Engineer: The target is a bacterial LytR C-terminal domain-containing protein.

Target sequence: MSGFLIRAERKPDVNHAFAIPPVQGRLIVEVLNGTGRQGVARAATRMLRSHGVDVVFLGNADSAEGITRVIVRRGDPERARTVAGVLGAGKIVVLSDTFRRVDVSVILGKDFRPKLGIHP

Starting binder: MSRDEKLLEALAELLEEIPKNPEKMADRIFNVVYHLLHQENKEVRKEVKKLLKKAKKKYKEPKIRKFIKWLIKMVKNFKGEEDV

Modelled complex:
């Protein structure tokens, strides 16, 4: 059971508070290619960046995926809906992670169509 | 001390503290790295890489190493010269 605790303190290192500005106003995303095809994460990233999304990392997913997933790692799930809307695909899943400190992770699956229709 | 220098110092301190509270430190470390990278300064980016590589050598815990490796990849690929 986590420390709900009690918290009290976890004194966040007060000495660091003034030196660490929050990351605000940006939708921060990573894109992982689970399709088995080269260049797909780059295409998705281009779509996302053209809509103001800050894609900070592209990589390969650990395994092949049939269905694209748009995973909320932190913050408002509405951000995942925005990402899925831009991509035209993606099942929204809420799954926080200790060390994936983006707002949203996109794991592209074989259902993703990089050249989506021109009309939303 | 300049803002970049303050942030680099904070990064170094946070990396030393990461085993004490990995979840909180991960958030803070990411935020600092994110801001340092968005300064778009080659020397700052170089210093960030140095600190992360030093931390990678220091820590053996798999989750901490995976996080640091992920950060190093983010620093190397910042603003998208990706191979995927």
């Amino acid at each position: 059971m986590s420390g709900f605790l009690i918290r009290a303190e976890r004194k966040p290192d007060v000495n660091h508070a003034f030196a660490i500005p929050p990351v605000q106003g940006r939708l921060i995303v990573e894109v992982l290619n689970g399709t088995g095809r080269q260049g797909v994460a780059r295409a998705a990233t281009r779509m996302l960046r053209s809509h103001g999304v800050d894609v900070v990392f592209l990589g390969n997913a650990d395994s092949a995926e049939g269905i694209t997933r748009v995973i909320v790692r932190r913050g408002d799930p509405e951000r995942a809906r925005t990402v899925a809307g831009v991509l035209g695909a993606g099942k929204i899943v809420v799954l926080s992670d200790t060390f994936r400190r983006v707002d949203v992770s996109v794991i592209l699956g074989k259902d993703f169509r990089p050249k989506l229709g021109i009309h939303p | 001390m300049s803002r970049d220098e303050k942030l680099l110092e904070a990064l170094a301190e946070l990396l030393e503290e990461i085993p004490k509270n990995p979840e909180k430190m991960a958030d803070r470390i990411f935020n600092v790295v994110y801001h340092l990278l968005h300064q778009e300064n080659k020397e700052v980016r170089k210093e960030v890489k140095k600190l992360l590589k030093k931390a990678k050598k220091k820590y053996k815990e798999p989750k901490i190493r995976k996080f640091i490796k992920w950060l190093i990849k983010m620093v190397k690929n910042f603003k998208g010269e990706e191979d995927v």

All structures and binding outcomes discussed here are computed rather than measured.

The first variant combines W70->N and K73->Q in binder helix 4. W70 hydrogen-bonds to target E30 and rests against target V102, while K73 lies on target F57. How does it fare?

Analyst: The modelled interface deteriorates sharply, so the starting binder remains the parent sequence. The variant has no reliable placement on the target. Asparagine probably cannot replace the broad ring and reach of tryptophan, but either mutation could be responsible.

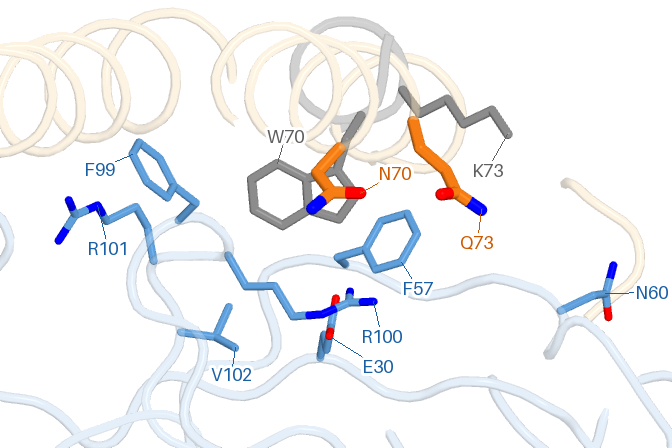
W70->N and K73->Q near target E30, F57 and V102, with old side chains gray, new ones orange and target residues blue. Throughout, dashed lines are the polar contacts of just the one model drawn; the text follows the consensus of the predictions, so the two can differ.

Engineer: What about R3->K in helix 1, where the arginine only grazes target P21?

Analyst: It ranks about level and is not kept. The lysine makes no lasting contact with the target, which suggests that this position contributes little to the interface.

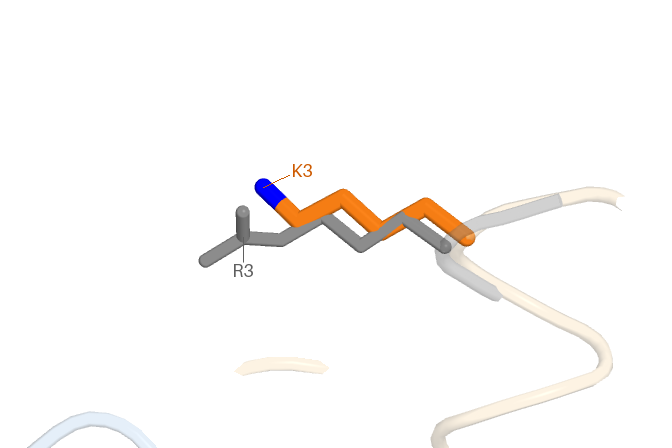
R3->K, with the old binder laid onto the new pose and no target residue close enough to draw.

Engineer: In helix 2, binder F30 sits against target I28 and R101. What does F30->L do?

Analyst: It brings a large predicted loss, and F30 stays. The binding pose becomes uncertain. Leucine is still hydrophobic, so the site seems to need the size or flat face of an aromatic ring as well.

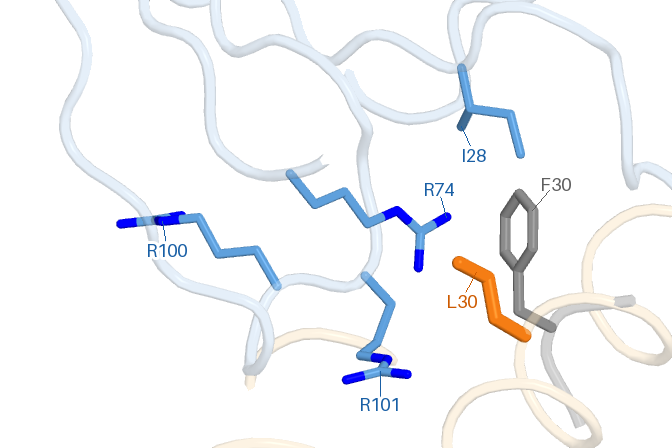
F30->L beside target I28, R74, R100 and R101.

Engineer: On the same helix, R28 leans on target I20. How does R28->S compare?

Analyst: It is predicted to be tolerated, without an advantage, and is not adopted. Serine just brushes target F18 and I20. In the binder's tail, the G80 backbone gains a hydrogen bond to target R49, while V84 loses its backbone bond to target R42. The long, positive side chain appears dispensable.

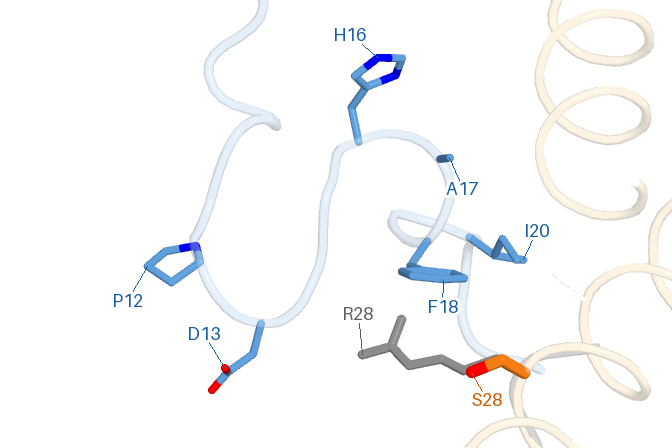
R28->S near target H16, F18 and I20.

Engineer: E23->D shortens an acidic side chain in helix 2 that touches target T98. What happens?

Analyst: The variant ranks lower, so E23 is retained. No dependable pose emerges to show its contacts. Since aspartate preserves the charge, the extra reach of glutamate may be what matters.

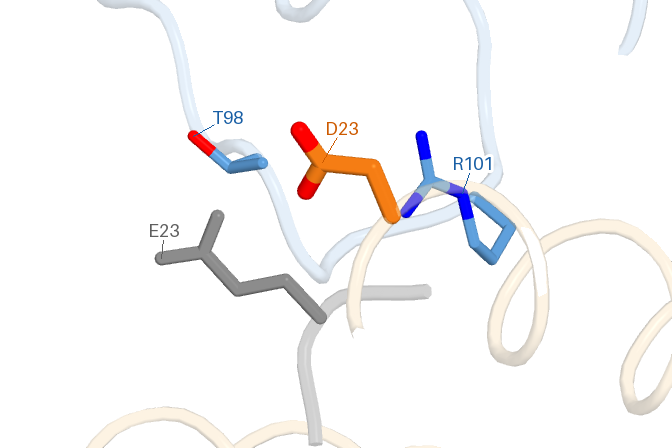
E23->D beside target T98 and R101.

Engineer: Take E13->Q with R28->K. In helix 1, E13 has no stable target contact, and R28 again starts against target I20.

Analyst: Together they are expected to hurt, and both are dropped. The pose is too uncertain to explain why. Serine is tolerated at binder position 28, but that does not establish how lysine behaves, so the blame cannot be assigned.

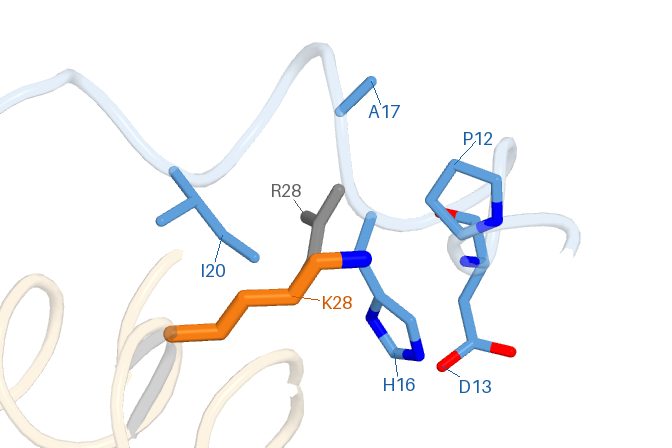
R28->K near target D13, H16 and I20, with the variant laid onto the earlier design's pose.

Engineer: Binder M74, in helix 4, covers target V56. What follows from M74->S?

Analyst: It is predicted to be severely damaging, and methionine stays. The binder no longer settles convincingly on the target. A small, polar serine probably cannot supply the hydrophobic cover that methionine gives the valine.

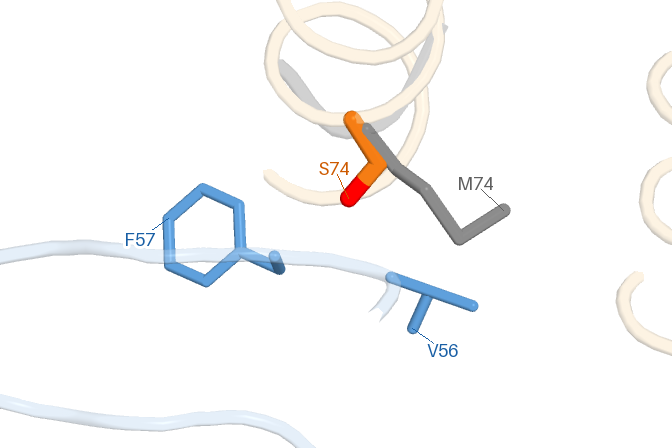
M74->S near target V56 and F57, with the variant laid onto the earlier design's pose.

Engineer: How about M25->L in helix 2 with E61->D in a loop? Neither original residue touches the target consistently.

Analyst: The modelled interface improves, and this variant becomes the parent sequence. The new residues also lack steady contacts, but helix 2 engages differently. Binder D27 switches its salt bridge from target R101 to R100, and binder A26 leaves R101. Binder F30 adds contact with target R100, and binder E23 with target F99. A subtle repositioning of the helix may explain the gain, though neither mutation can be credited alone.

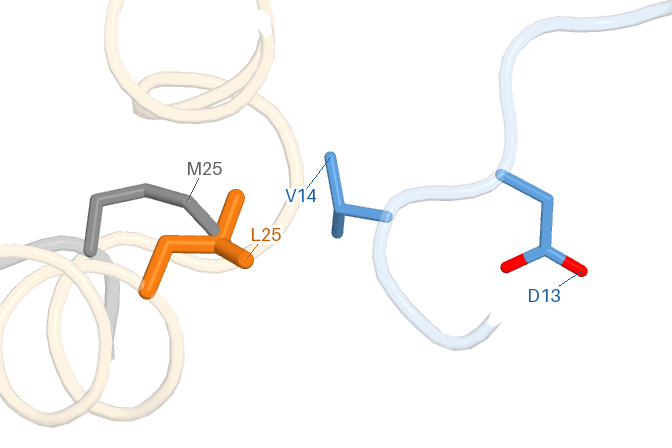
M25->L with target D13 and V14.

Engineer: Next come E23->A and K24->M in helix 2. E23 now lies against target T98 and F99, while K24 has no regular target partner.

Analyst: This pair ranks far lower and is discarded. Alanine only skims target T98, and methionine finds no lasting contact. Binder D27, F30 and N31 all lose their interactions with target R100. Glutamate may help seat the helix against this target loop, which fits the result for E23->D, although K24->M could contribute.

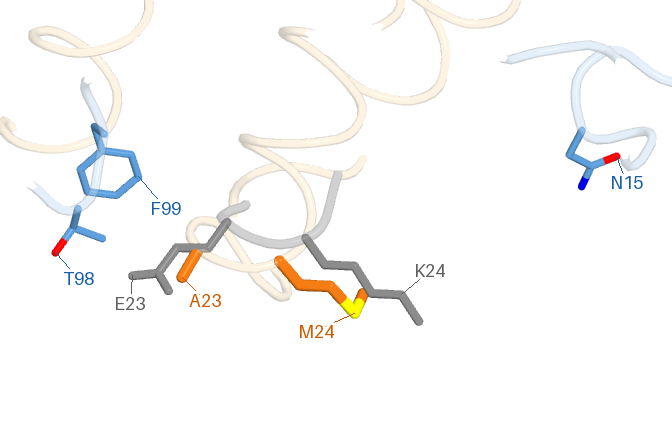
E23->A and K24->M near target N15, T98 and F99.

Engineer: F67->Y adds a hydroxyl to a helix 4 ring that rests on target F99. What is the result?

Analyst: It is a predicted gain, and Y67 joins the parent sequence. Tyrosine keeps the contact with target F99, extends to R100 and R101, and hydrogen-bonds to the R100 backbone. The likely benefit is a polar anchor on the loop with no sacrifice of aromatic packing.

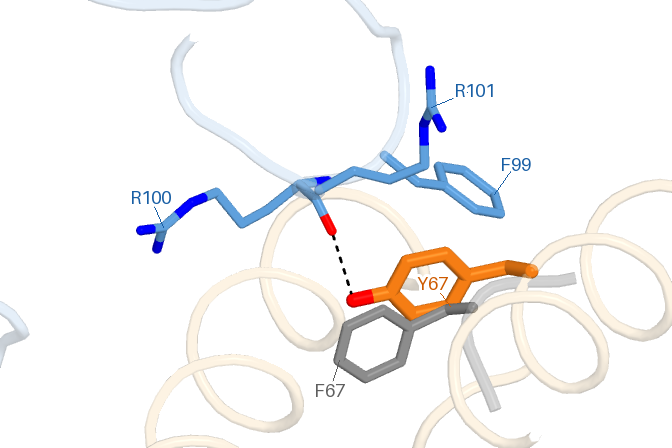
F67->Y beside target F99, R100 and R101.

Engineer: And F30->W? This helix 2 phenylalanine now touches target I28, R100 and R101.

Analyst: The ranking is essentially unchanged, so F30 remains. Tryptophan keeps those partners and hydrogen-bonds to the target R101 backbone, while the binder E81 backbone bonds to target R42. However, binder Y34 loses packing against target D54, and binder H35 loses its bond to the target P22 backbone. These changes may cancel out. Either aromatic ring seems to serve where leucine does not.

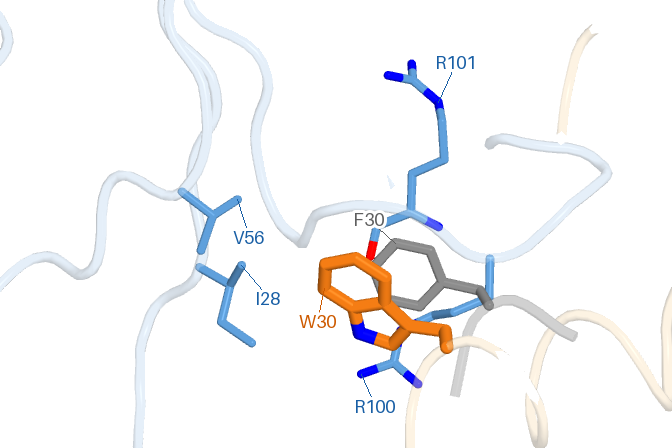
F30->W among target I28, V56, R100 and R101.

Engineer: Consider A26->L with K73->D. A26 in helix 2 meets target F99, and K73 in helix 4 meets target F57.

Analyst: The predicted loss is large, and neither is kept. Both replacements retain their partners, but binder P22, E23 and F30 lose contact with target F99, T98 and I28, respectively. Leucine's bulk might wedge helix 2 away. Yet the charge reversal at binder position 73 could also matter, and the two effects are not separated.

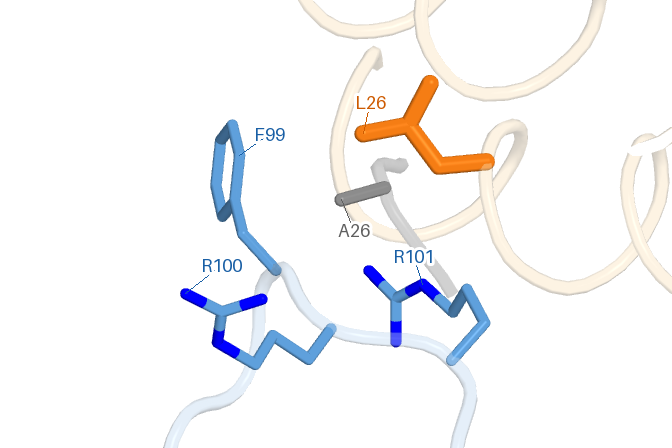
A26->L beside target F99, R100 and R101.

Engineer: In the binder's tail, E82 lightly touches target R42 and L58. What does E82->Q do?

Analyst: It is predicted to be advantageous and enters the parent sequence. Glutamine touches the same residues just as lightly. Elsewhere, binder H35 gains packing against target V23, and binder V84 against target L58. Removing a charge between the acidic binder residues E81 and D83 may help the tail settle, but the local contacts do not explain the gain.

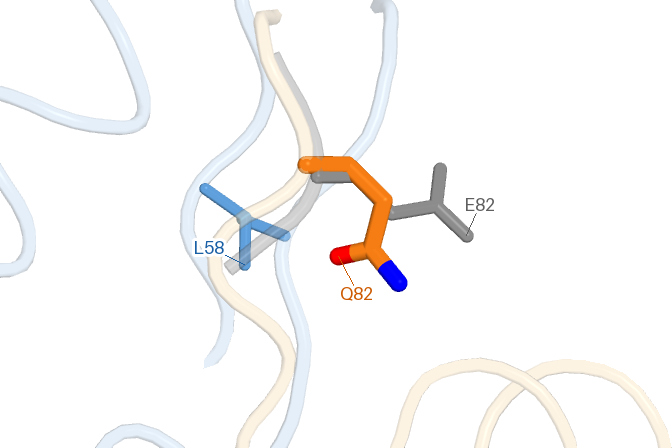
E82->Q near target L58.

Engineer: Just past helix 4, binder F78 lies on target V56. How does F78->L fare?

Analyst: The modelled interface deteriorates, so F78 stays. Leucine still reaches target V56, and binder R28 gains contact with target I20. But the tail loses hydrogen bonds from G80 to target R49 and from D83 to target Q38, plus the salt bridge from E81 to target R46. The ring may orient the tail for these interactions.

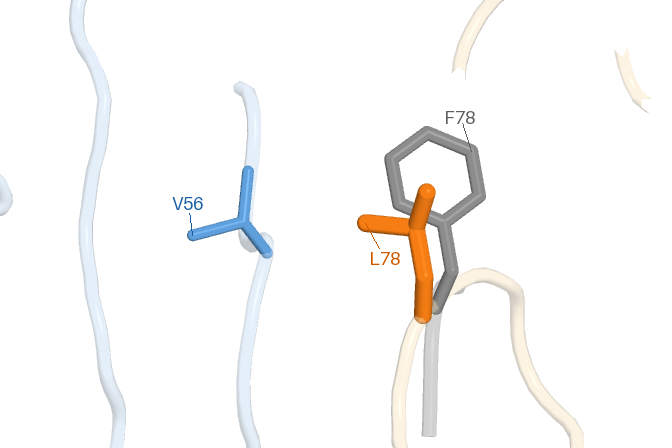
F78->L beside target V56.

Engineer: Its neighbor K79 makes glancing contact with target R49, D54, V55 and V56. What about K79->W?

Analyst: That is expected to hurt and is not carried forward. Tryptophan finds no stable target partner. Binder D27 and N31 lose their polar links to target R100, and binder Y34 loses its hydrogen bond to target R26. The bulky ring perhaps disturbs how the binder sits, although the route to those losses is unclear.

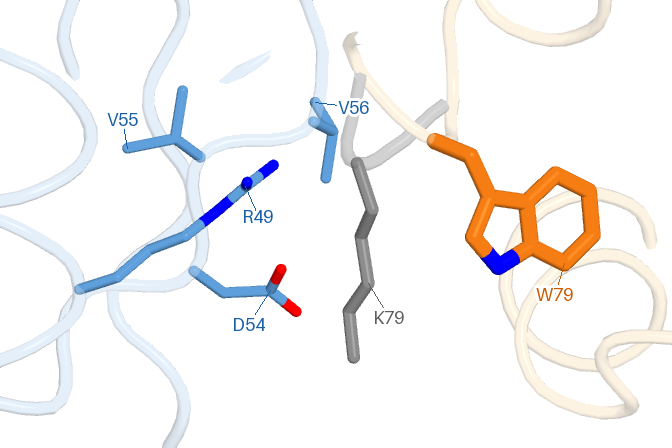
K79->W near target R49, D54, V55 and V56.

Engineer: E13->R reverses a charge in helix 1, where E13 now brushes target V14. How does it rank?

Analyst: About the same, leaving the parent sequence as it is. Arginine hydrogen-bonds to target N15, and binder R28 picks up target I20, while binder H35 loses its packing on target V23. A hydrogen bond at the interface edge may offer little over bonding to water.

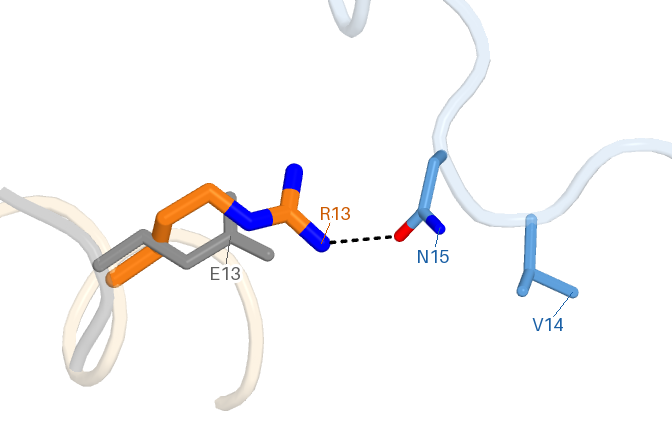
E13->R beside target V14 and N15.

Engineer: In helix 2, R28 currently rests against target N15. What happens with R28->T?

Analyst: There is no clear predicted gain or loss, and R28 stays. Threonine makes only faint contact with target I20. As with serine, this suggests that the arginine's packing adds little.

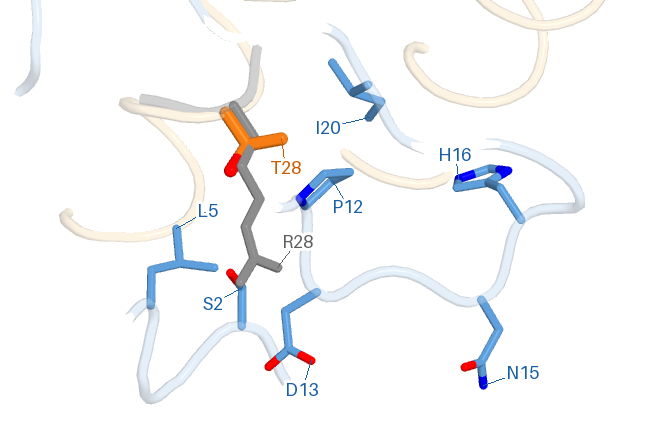
R28->T near target N15, H16 and I20.

Engineer: E17->D and E23->D shorten two glutamates. E17 in helix 1 grazes target K11, and E23 in helix 2 contacts target T98 and F99.

Analyst: The combination is predicted to be strongly damaging and is set aside. Binder D17 has no persistent contact. Binder D23 keeps target T98 and bonds through its backbone to target R101, but loses target F99. Binder R28 gains target I20. E23->D is unfavorable alone in the starting binder, so its shorter reach probably contributes, while the share of E17->D is unknown.

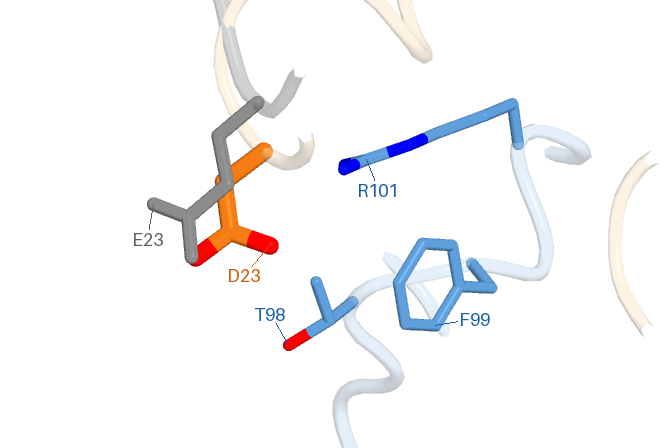
E23->D beside target T98, F99 and R101.

Engineer: Which design ranks highest overall?

Analyst: The one carrying M25->L, E61->D, F67->Y and E82->Q. It ranks far higher than the starting binder, and its interface is predicted with confidence.

Final binder: MSRDEKLLEALAELLEEIPKNPEKLADRIFNVVYHLLHQENKEVRKEVKKLLKKAKKKYKDPKIRKYIKWLIKMVKNFKGEQDV

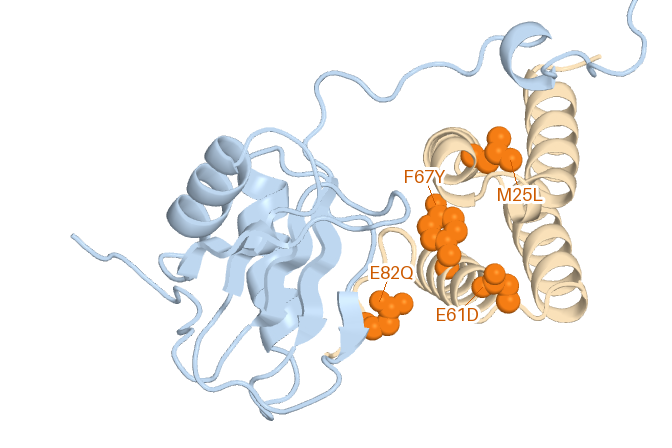
The whole final complex, with the target pale blue, the binder pale orange and side chains that differ from the start as orange spheres.

Engineer: What does this target want from a binder?

Analyst: The predictions favor a close fit around the target loop from T98 to V102. On the binder, that means an aromatic ring at position 30, a tyrosine at 67 that can bond to the loop's backbone, and the full length of glutamate at 23. Binder D27 and N31 add polar links to target R100, and binder Y34, H35 and H38 engage the patch around target P21, V23 and D54, though no mutation tests these positions.

Against target V56, the predictions favor large hydrophobic side chains, binder M74 and F78. In the tail, neutral glutamine is preferred at 82, while acidic E81 and D83 pair with target R46 and R42. Binder L25 and D61 are favored as a pair. Binder A26, W70 and K73 are prudent to keep, although the evidence comes only from paired mutations. Positions 3, 13 and 28 accept the single substitutions tried, without benefit.

The predictions argue against shortening binder E23, replacing F30 or F78 with leucine, making M74 small and polar, or putting tryptophan at 79.